# Editing a minibinder against a NifX family protein

The target is a putative Fe-Mo cluster-binding NifX family protein from Bacteroidota.

Target sequence: MRKIAIPTEGGILSTHFGHCKHFTLIEVKNDSIGNEIVVEAPPHEPGLLPKWLAERGVTEIISGGIGQKAINLFKSNNIIIHAGAPNKPAIELVRDLIDKRLMTGTNACDH

Starting binder, 78 residues: QSAEEEMRRRFKSVEEMFEYFLDEGIDFVIERGVTDPEIALLYVEEYLSYAAKEVEEYYDNKEGIKEYVMEKIKRRLQ

Predicted complex (target, then binder):
């Protein structure tokens, strides 16, 4: 089972990953979208966010552009990061990811 | 349009964007009651990384910027 977290404002990918007040969590089993829930983001503490998401069963994240420190933190918690995604509704991004058409653009990790 | 492109249009330069998110990061540190500058720096560095890739790149590559950020943190915590 995949559980994909998307930082959202009003159901749309947030332009401010560090500012988002909510995450939309979408379950995917055998390429079928299942349960969708919206949860409040945790406090900002060093290393907290990736651990907090992992504890909730998150396996992947779709985000906008973020820095390499953040990417490394997700990777060290066994979370696959899809950075550089466009500002689209969370459900559309997950469908694009499943269908292998999600454009994740350039990201800081590519050096 | 990507989140990065929207962020870039909001600010006239990477420096302006960096200062905006740096100030937000320090505000967050103060709100959380952190008083140790070294711990505060960890909070700010992680916040900058989550803010935008261009912000982290500026922080990582600008000569003297880490010292600048630490000094700003110390002044704000006083």
């Amino acid at each position: 089972m995949r559980k994909i977290a998307i930082p959202t404002e009003g159901g749309i990918l947030s332009t401010h990953f560090g500012h988002c007040k909510h995450f939309t969590l979408i379950e995917v089993k055998n390429d079928s979208i299942g349960n969708e829930i919206v949860v409040e983001a945790p406090p900002h503490e060093p290393g907290l966010l990736p651990k907090w998401l992992a504890e909730r069963g998150v396996t992947e994240i779709i985000s906008g552009g973020i820095g390499q420190k953040a990417i490394n933190l997700f990777k060290s918690n066994n979370i696959i990061i899809h950075a550089g995604a466009p500002n689209k509704p969370a459900i559309e991004l997950v469908r694009d990811l499943i269908d292998k058409r999600l454009m994740t653009g350039t990201n800081a990790c590519d050096h | 349009q990507s989140a990065e492109e929207e962020m870039r249009r909001r600010f006239k330069s990477v420096e302006e964007m960096f200062e905006y998110f740096l100030d937000e990061g320090i505000d967050f540190v103060i709100e959380r009651g952190v008083t140790d500058p070294e711990i505060a720096l960890l909070y700010v560095e992680e916040y900058l990384s989550y803010a935008a890739k261009e912000v982290e790149e500026y922080y990582d590559n600008k000569e003297g910027i880490k010292e600048y950020v630490m000094e700003k943190i110390k002044r704000r915590l006083q």

All structures and outcomes here are computed predictions, not measurements, and real binding may differ.

Round 1. The starting binder is the first parent, and its edits are Gln1 to Met and Lys53 to Asp. Gln1 grazes target Pro86 and Asn87, while Lys53, in helix 4, hydrogen-bonds to the target's Thr106 backbone and rests against Asn107. The pair is predicted to be highly detrimental to binding and is dropped. The variant cannot be placed reliably, so its contacts are unknown. Aspartate reverses the charge at 53, a possible cause that cannot be separated from the other edit.

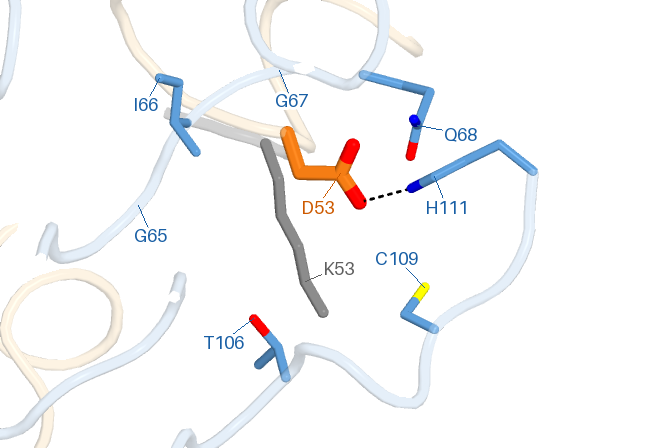
Lys53 to Asp near target Ile66 and Thr106, with the old side chain gray, the new one orange and target residues blue. These views use one predicted model apiece and draw its polar contacts as dashes; the text goes by what most predictions agree on, which may be fewer bonds.

Round 2. The binder edits are Glu24 to Gln, Phe28 to Lys and Tyr47 to Val. Glu24 hydrogen-bonds to target His19, Phe28 lies against target His44, and Tyr47 covers target Gly18. In the prediction, this variant underperforms the parent, which stays. Its position on the target is uncertain. Removing an acid and two aromatic rings at once may strip too much from this histidine-rich surface.

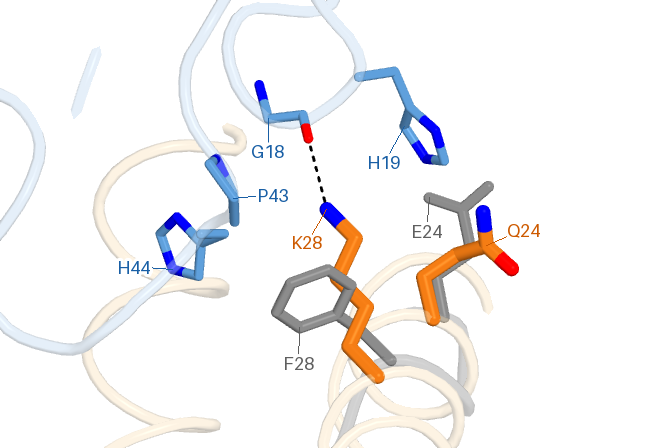
Phe28 to Lys and Glu24 to Gln, with target His19 and His44.

Round 3. Binder Arg32 goes to Gln and Lys53 to Asp. Arg32 leans on target Pro43 and forms a salt bridge with Glu45, and Lys53 reaches target Thr106 and Asn107. The substitutions reduce predicted affinity and are discarded. No dependable complex emerges. Neutral glutamine cannot form the salt bridge, though the aspartate could equally be responsible.

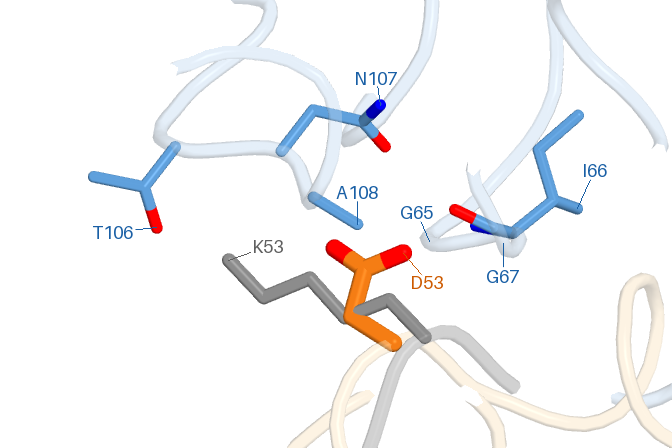
Lys53 to Asp, overlaid on the parent's pose beside target Ile66, Thr106 and Asn107.

Round 4. The only edit is Ala3 to Glu, in binder helix 1. The alanine sits lightly against target Thr15, Gly64, Gly65, Ala85 and Asn87. The variant is expected to engage the target less strongly than the parent and is not kept. Its binding mode is unresolved, but this edit stands alone, so the loss belongs to it. A long, charged side chain probably fits poorly among such close neighbors.

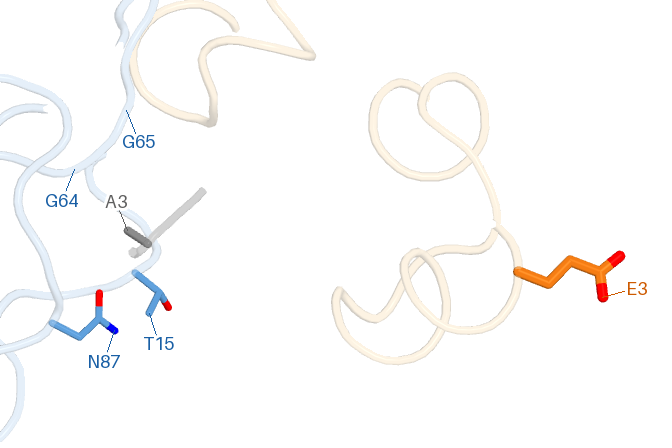
Ala3 to Glu, overlaid on the parent's pose near target Thr15, Gly64, Gly65 and Asn87.

Round 5. Binder Glu4 goes to Ala and Lys53 to Asp. Glu4 lies over target Gly65, and Lys53 meets target Thr106 and Asn107. Together the edits are predicted to be very harmful to binding, so the parent stands. There is no trustworthy structure to inspect. Asp53 has now accompanied a loss with three different partners, which casts suspicion on it without isolating it.

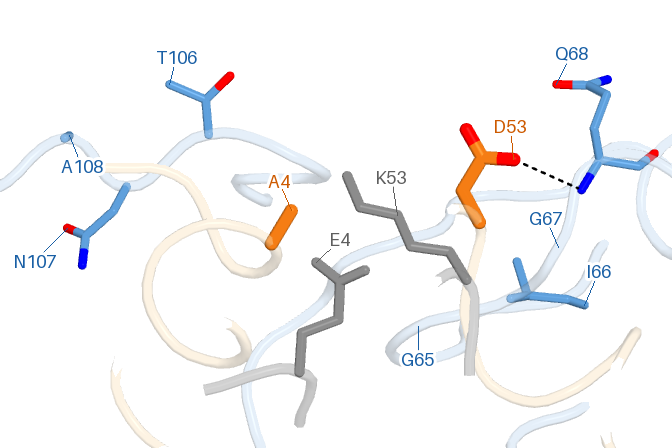
Lys53 to Asp and Glu4 to Ala, with target Gly65, Thr106 and Asn107.

Round 6. The binder edits are Phe21 to Gln and Tyr50 to Trp. Phe21 brushes target His16, while Tyr50, in helix 3, nestles among target Phe17, Leu49, Ala70 and Phe74. The modelled variant falls far below the parent and is rejected. Its placement is unclear. Tryptophan may be too bulky for this hydrophobic pocket, or a polar residue at 21 may disturb the binder's own packing.

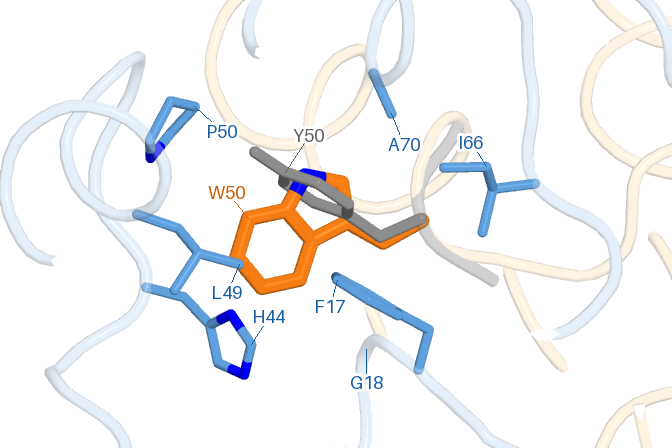
Tyr50 to Trp, overlaid on the parent's pose among target Phe17, Leu49 and Ala70.

Round 7. Binder Phe21 goes to Tyr and Arg32 to Leu. The phenylalanine skims target His16, and the arginine meets target Pro43 and Glu45. These substitutions sharply reduce predicted affinity and are left behind. No convincing arrangement is found. Leucine could pack against proline but cannot pair with glutamate, and the added hydroxyl at 21 may carry its own cost.

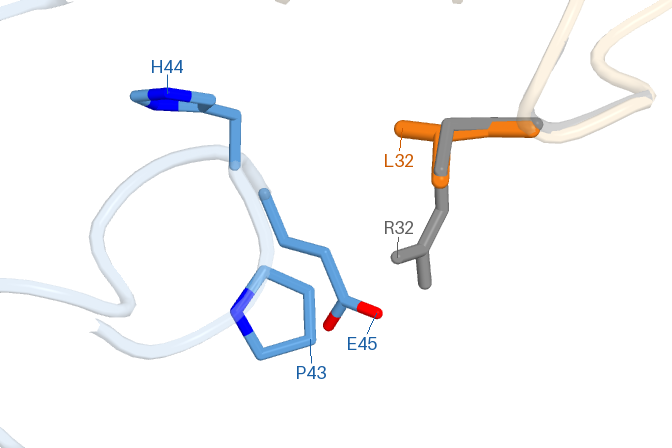
Arg32 to Leu, overlaid on the parent's pose by target Pro43, His44 and Glu45.

Round 8. The binder edits are Arg32 to Asn and Ser49 to Tyr. Arg32 pairs with target Glu45, and Ser49 hydrogen-bonds to the target backbone at Gly67, Lys69 and Ala70. The variant is predicted to engage the target less strongly, and the parent remains. The new contacts cannot be established. Besides the lost charge, a likely problem is that tyrosine cannot tuck its hydroxyl against the start of a target helix as serine can.

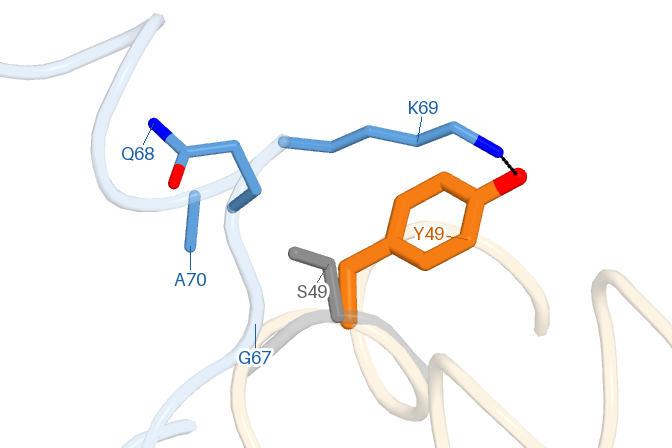
Ser49 to Tyr beside target Gly67, Gln68, Lys69 and Ala70.

Round 9. Binder Ser49 goes to Tyr and Ala52 to Pro. The serine bonds to the target backbone around Gly67, and Ala52, in the loop after helix 3, just reaches target Gly65, Ile66 and Gly67. The combination is predicted to be detrimental to binding and is set aside. The complex is poorly defined. Tyrosine may crowd the target, while proline removes a backbone hydrogen-bond donor and could distort the loop.

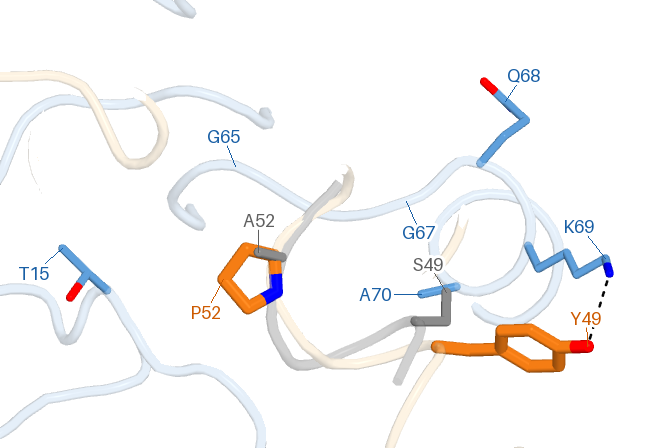
Ser49 to Tyr and Ala52 to Pro, with target Gly65, Gly67 and Lys69.

Round 10. The binder edits are Glu6 to Asn and Tyr50 to Val. Glu6 hydrogen-bonds to target Asn87, and Tyr50 occupies the pocket lined by target Phe17 and Phe74. The computed result is much poorer than the parent's, so neither edit continues. The variant finds no clear seat on the target. Valine would probably leave much of the pocket empty, although Asn6 may also contribute.

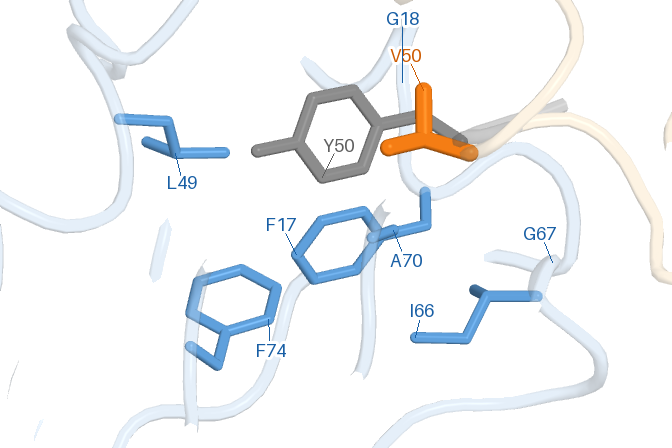
Tyr50 to Val among target Phe17, Leu49, Ala70 and Phe74.

Round 11. Binder Glu24 goes to Leu and Glu56 to Asn. Glu24 bonds to target His19, while Glu56, in helix 4, lies along target Gly67 and Gln68 and hydrogen-bonds to the backbone of Gln68 and Lys69. The substitutions lower predicted affinity and are not retained. The structure is too uncertain to read. Leucine's side chain cannot hydrogen-bond, and asparagine is shorter and lacks the negative charge that suits a helix's amino end, so either could matter.

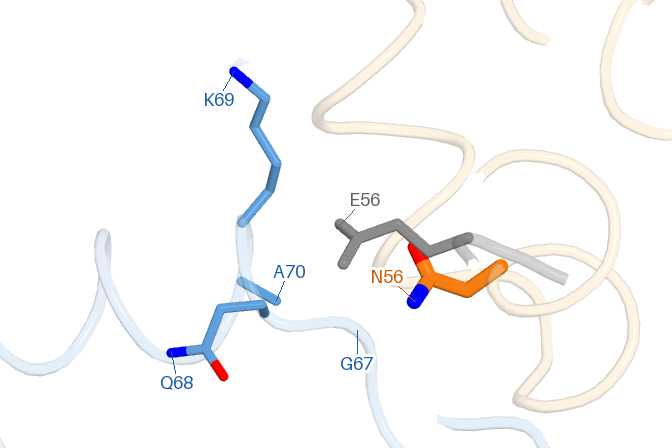
Glu56 to Asn near target Gly67, Gln68 and Lys69.

Round 12. The binder edits are Tyr50 to Asp and Lys53 to Gln. Tyr50 fills the target's hydrophobic pocket, and Lys53 contacts target Thr106 and Asn107. This variant is expected to bind less strongly than the parent and is dropped. It has no reliable placement. Burying a carboxylate among phenylalanines and leucine is generally costly, making Asp50 a plausible culprit, but Gln53 is not tested separately.

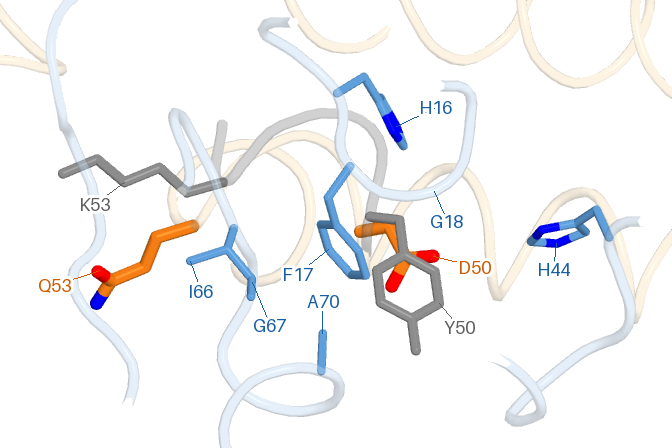
Tyr50 to Asp and Lys53 to Gln, with target Phe17, Ile66 and Ala70.

Round 13. Binder Lys53, which bonds to the target's Thr106 backbone and touches Asn107, goes to Ala. This edit is predicted to be beneficial for binding, and the variant becomes the parent. Ala53 packs against target Ile66 and Asn107. The Thr106 bond disappears, as does one bond from binder Ser49 to target Gly67. A small nonpolar group apparently suits the spot beside Ile66, so losing lysine is unlikely by itself to explain the earlier Asp53 and Gln53 results.

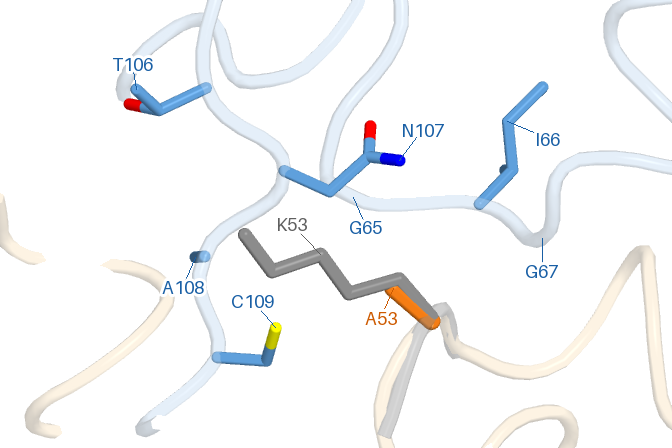
Lys53 to Ala beside target Ile66, Thr106 and Asn107.

Round 14. The binder edits are Ser49 to Tyr and Ala51 to Glu. Ser49 bonds to the target backbone at Gly67 and Ala70, and Ala51 lies just within reach of target Thr15, His16 and Gly65. The prediction puts this variant far behind the parent, which is kept. Its contacts remain undetermined. Both edits put large side chains where small ones approach the target, so crowding is a reasonable guess.

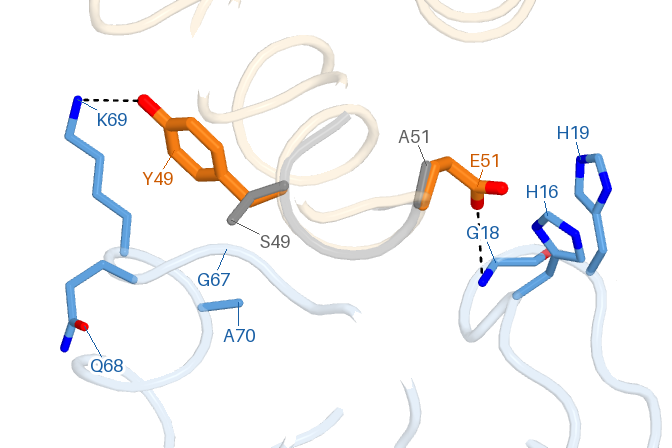
Ser49 to Tyr and Ala51 to Glu, with target His16, Gly18, Gly67 and Lys69.

Round 15. Binder Phe21 goes to Met and Ala52 to Leu. In this parent Phe21 rests firmly on target His16, while Ala52 grazes target Gly65 through Gly67. The substitutions greatly reduce predicted affinity and are discarded. No credible complex is available. Methionine gives up a flat ring against the histidine, and leucine may be too large beside the glycine-rich loop.

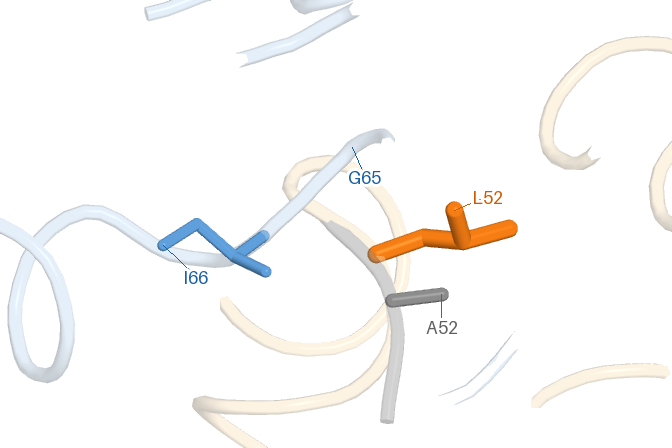
Ala52 to Leu next to target Gly65 and Ile66.

Round 16. The edits, both in binder helix 2, are Glu24 to Asp and Phe28 to Met. Glu24 hydrogen-bonds to and packs against target His19, and Phe28 contacts target His44. The variant is predicted to engage the target more strongly and becomes the parent. Asp24 and Met28 keep the same partners, so the contacts do not explain the gain. A shorter acid or a more flexible hydrophobic group may simply fit better.

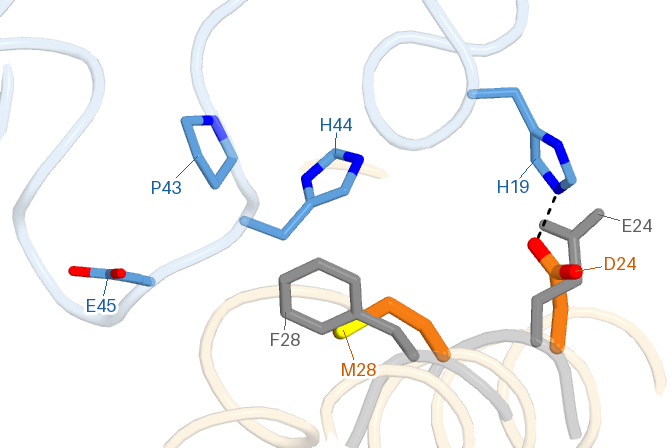
Glu24 to Asp and Phe28 to Met, with target His19 and His44.

Round 17. Binder Ser2 goes to Thr, Met7 to Leu and Ala51 to Val. Ser2 has no consistent target partner, Met7 now only skims target Thr15, and Ala51 brushes target Thr15 and Gly65. The set is predicted to benefit binding, and all three edits carry forward. Leu7 packs against target His16, and binder Tyr20 gains contact with target His19. Thr2 lightly meets target Gly84 through Asn87, while Val51 adds glancing contact with target His16 and Gly18. Closer packing may explain the gain, but no edit can be credited alone.

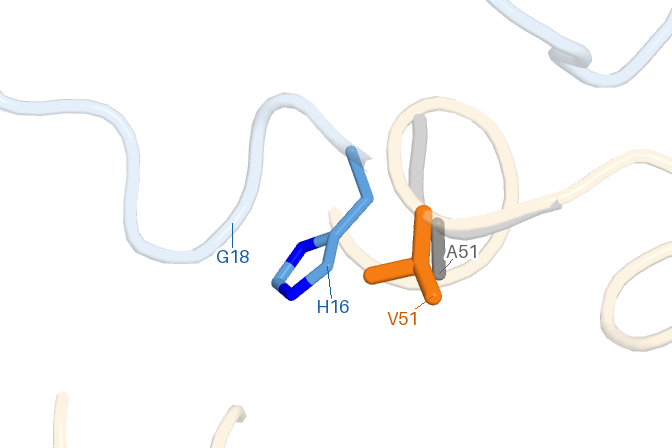
Ala51 to Val near target His16 and Gly18.

Round 18. Binder Asp24, which hydrogen-bonds to and rests against target His19, goes back to Glu. The modelled variant underperforms the parent, so aspartate stays. Glu24 makes the same kinds of contact, but binder Tyr20 loses its packing against His19. This single edit shows a preference for the shorter acid in this parent, perhaps because it lets the histidine sit closer to helix 2.

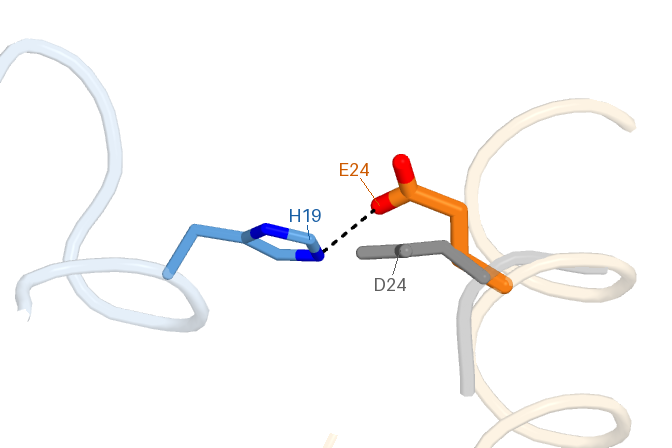
Asp24 to Glu beside target His19.

Round 19. Binder Glu6 goes to Val and Val51 back to Ala. Glu6 hydrogen-bonds to target Asn87, and Val51 lightly touches target Thr15, His16, Gly18 and Gly65. The substitutions enhance predicted affinity and are both kept. Val6 packs against target Thr15 and Asn87, while Ala51 no longer reaches Gly18. Binder Leu7 now also packs on target Thr15, binder Gln1 forms a backbone-to-backbone hydrogen bond with target Asn87, and binder Tyr47 bonds to the target's Gly18 backbone. The binder seems to settle more snugly, though either edit could be the cause.

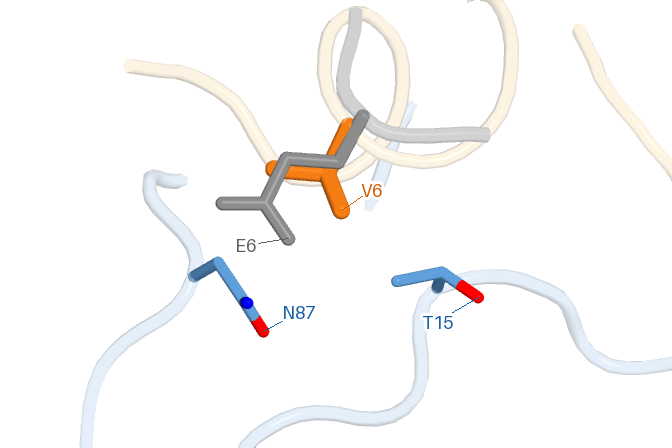
Glu6 to Val with target Thr15 and Asn87.

The round 19 variant is the best design overall, with a confidently modelled interface and far better predicted binding than the start. It carries Ser2 to Thr, Glu6 to Val, Met7 to Leu, Glu24 to Asp, Phe28 to Met and Lys53 to Ala.

Final binder: QTAEEVLRRRFKSVEEMFEYFLDDGIDMVIERGVTDPEIALLYVEEYLSYAAAEVEEYYDNKEGIKEYVMEKIKRRLQ

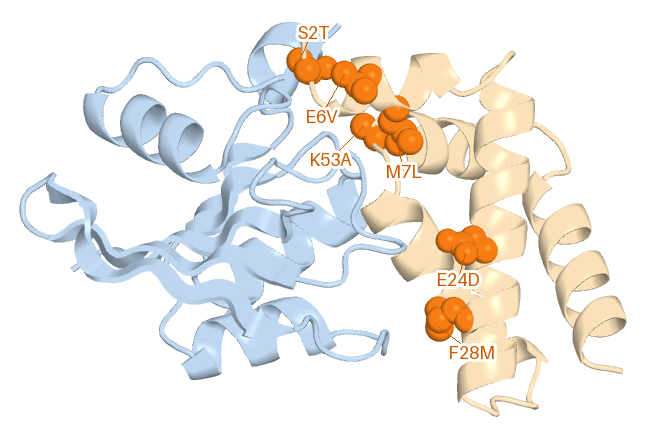
The final complex, with the target pale blue, the binder pale orange and side chains that differ from the start as orange spheres.

The predictions favor a binder that keeps its central contacts. Binder Tyr50 supplies an aromatic ring to the pocket of target Phe17, Leu49, Ala70 and Phe74. Binder Ser49 and Glu56 offer a small hydroxyl and a long acid to the target backbone from Gly67 to Ala70, and binder Arg32 brings a positive charge to target Glu45. Binder Tyr43, Glu46 and Tyr47 cover target Pro46, Gly47 and Gly18, although the first two are never edited.

Around these contacts, the predictions favor compact, mostly nonpolar side chains on the binder: Val6 and Leu7 over target Thr15, and alanine at 3, 51 and 53. At the target's histidines they favor Phe21 against His16, a short acid, Asp24, against His19, and a hydrophobic residue such as Met28 against His44.

The predictions argue against glutamate at binder position 3 and, compared with aspartate, at 24. Less certainly, because these edits always come with others, they discourage aspartate at 53, bulk at 49 or 52, proline at 52, glutamate at 51, and replacing Phe21, Arg32 or Tyr50.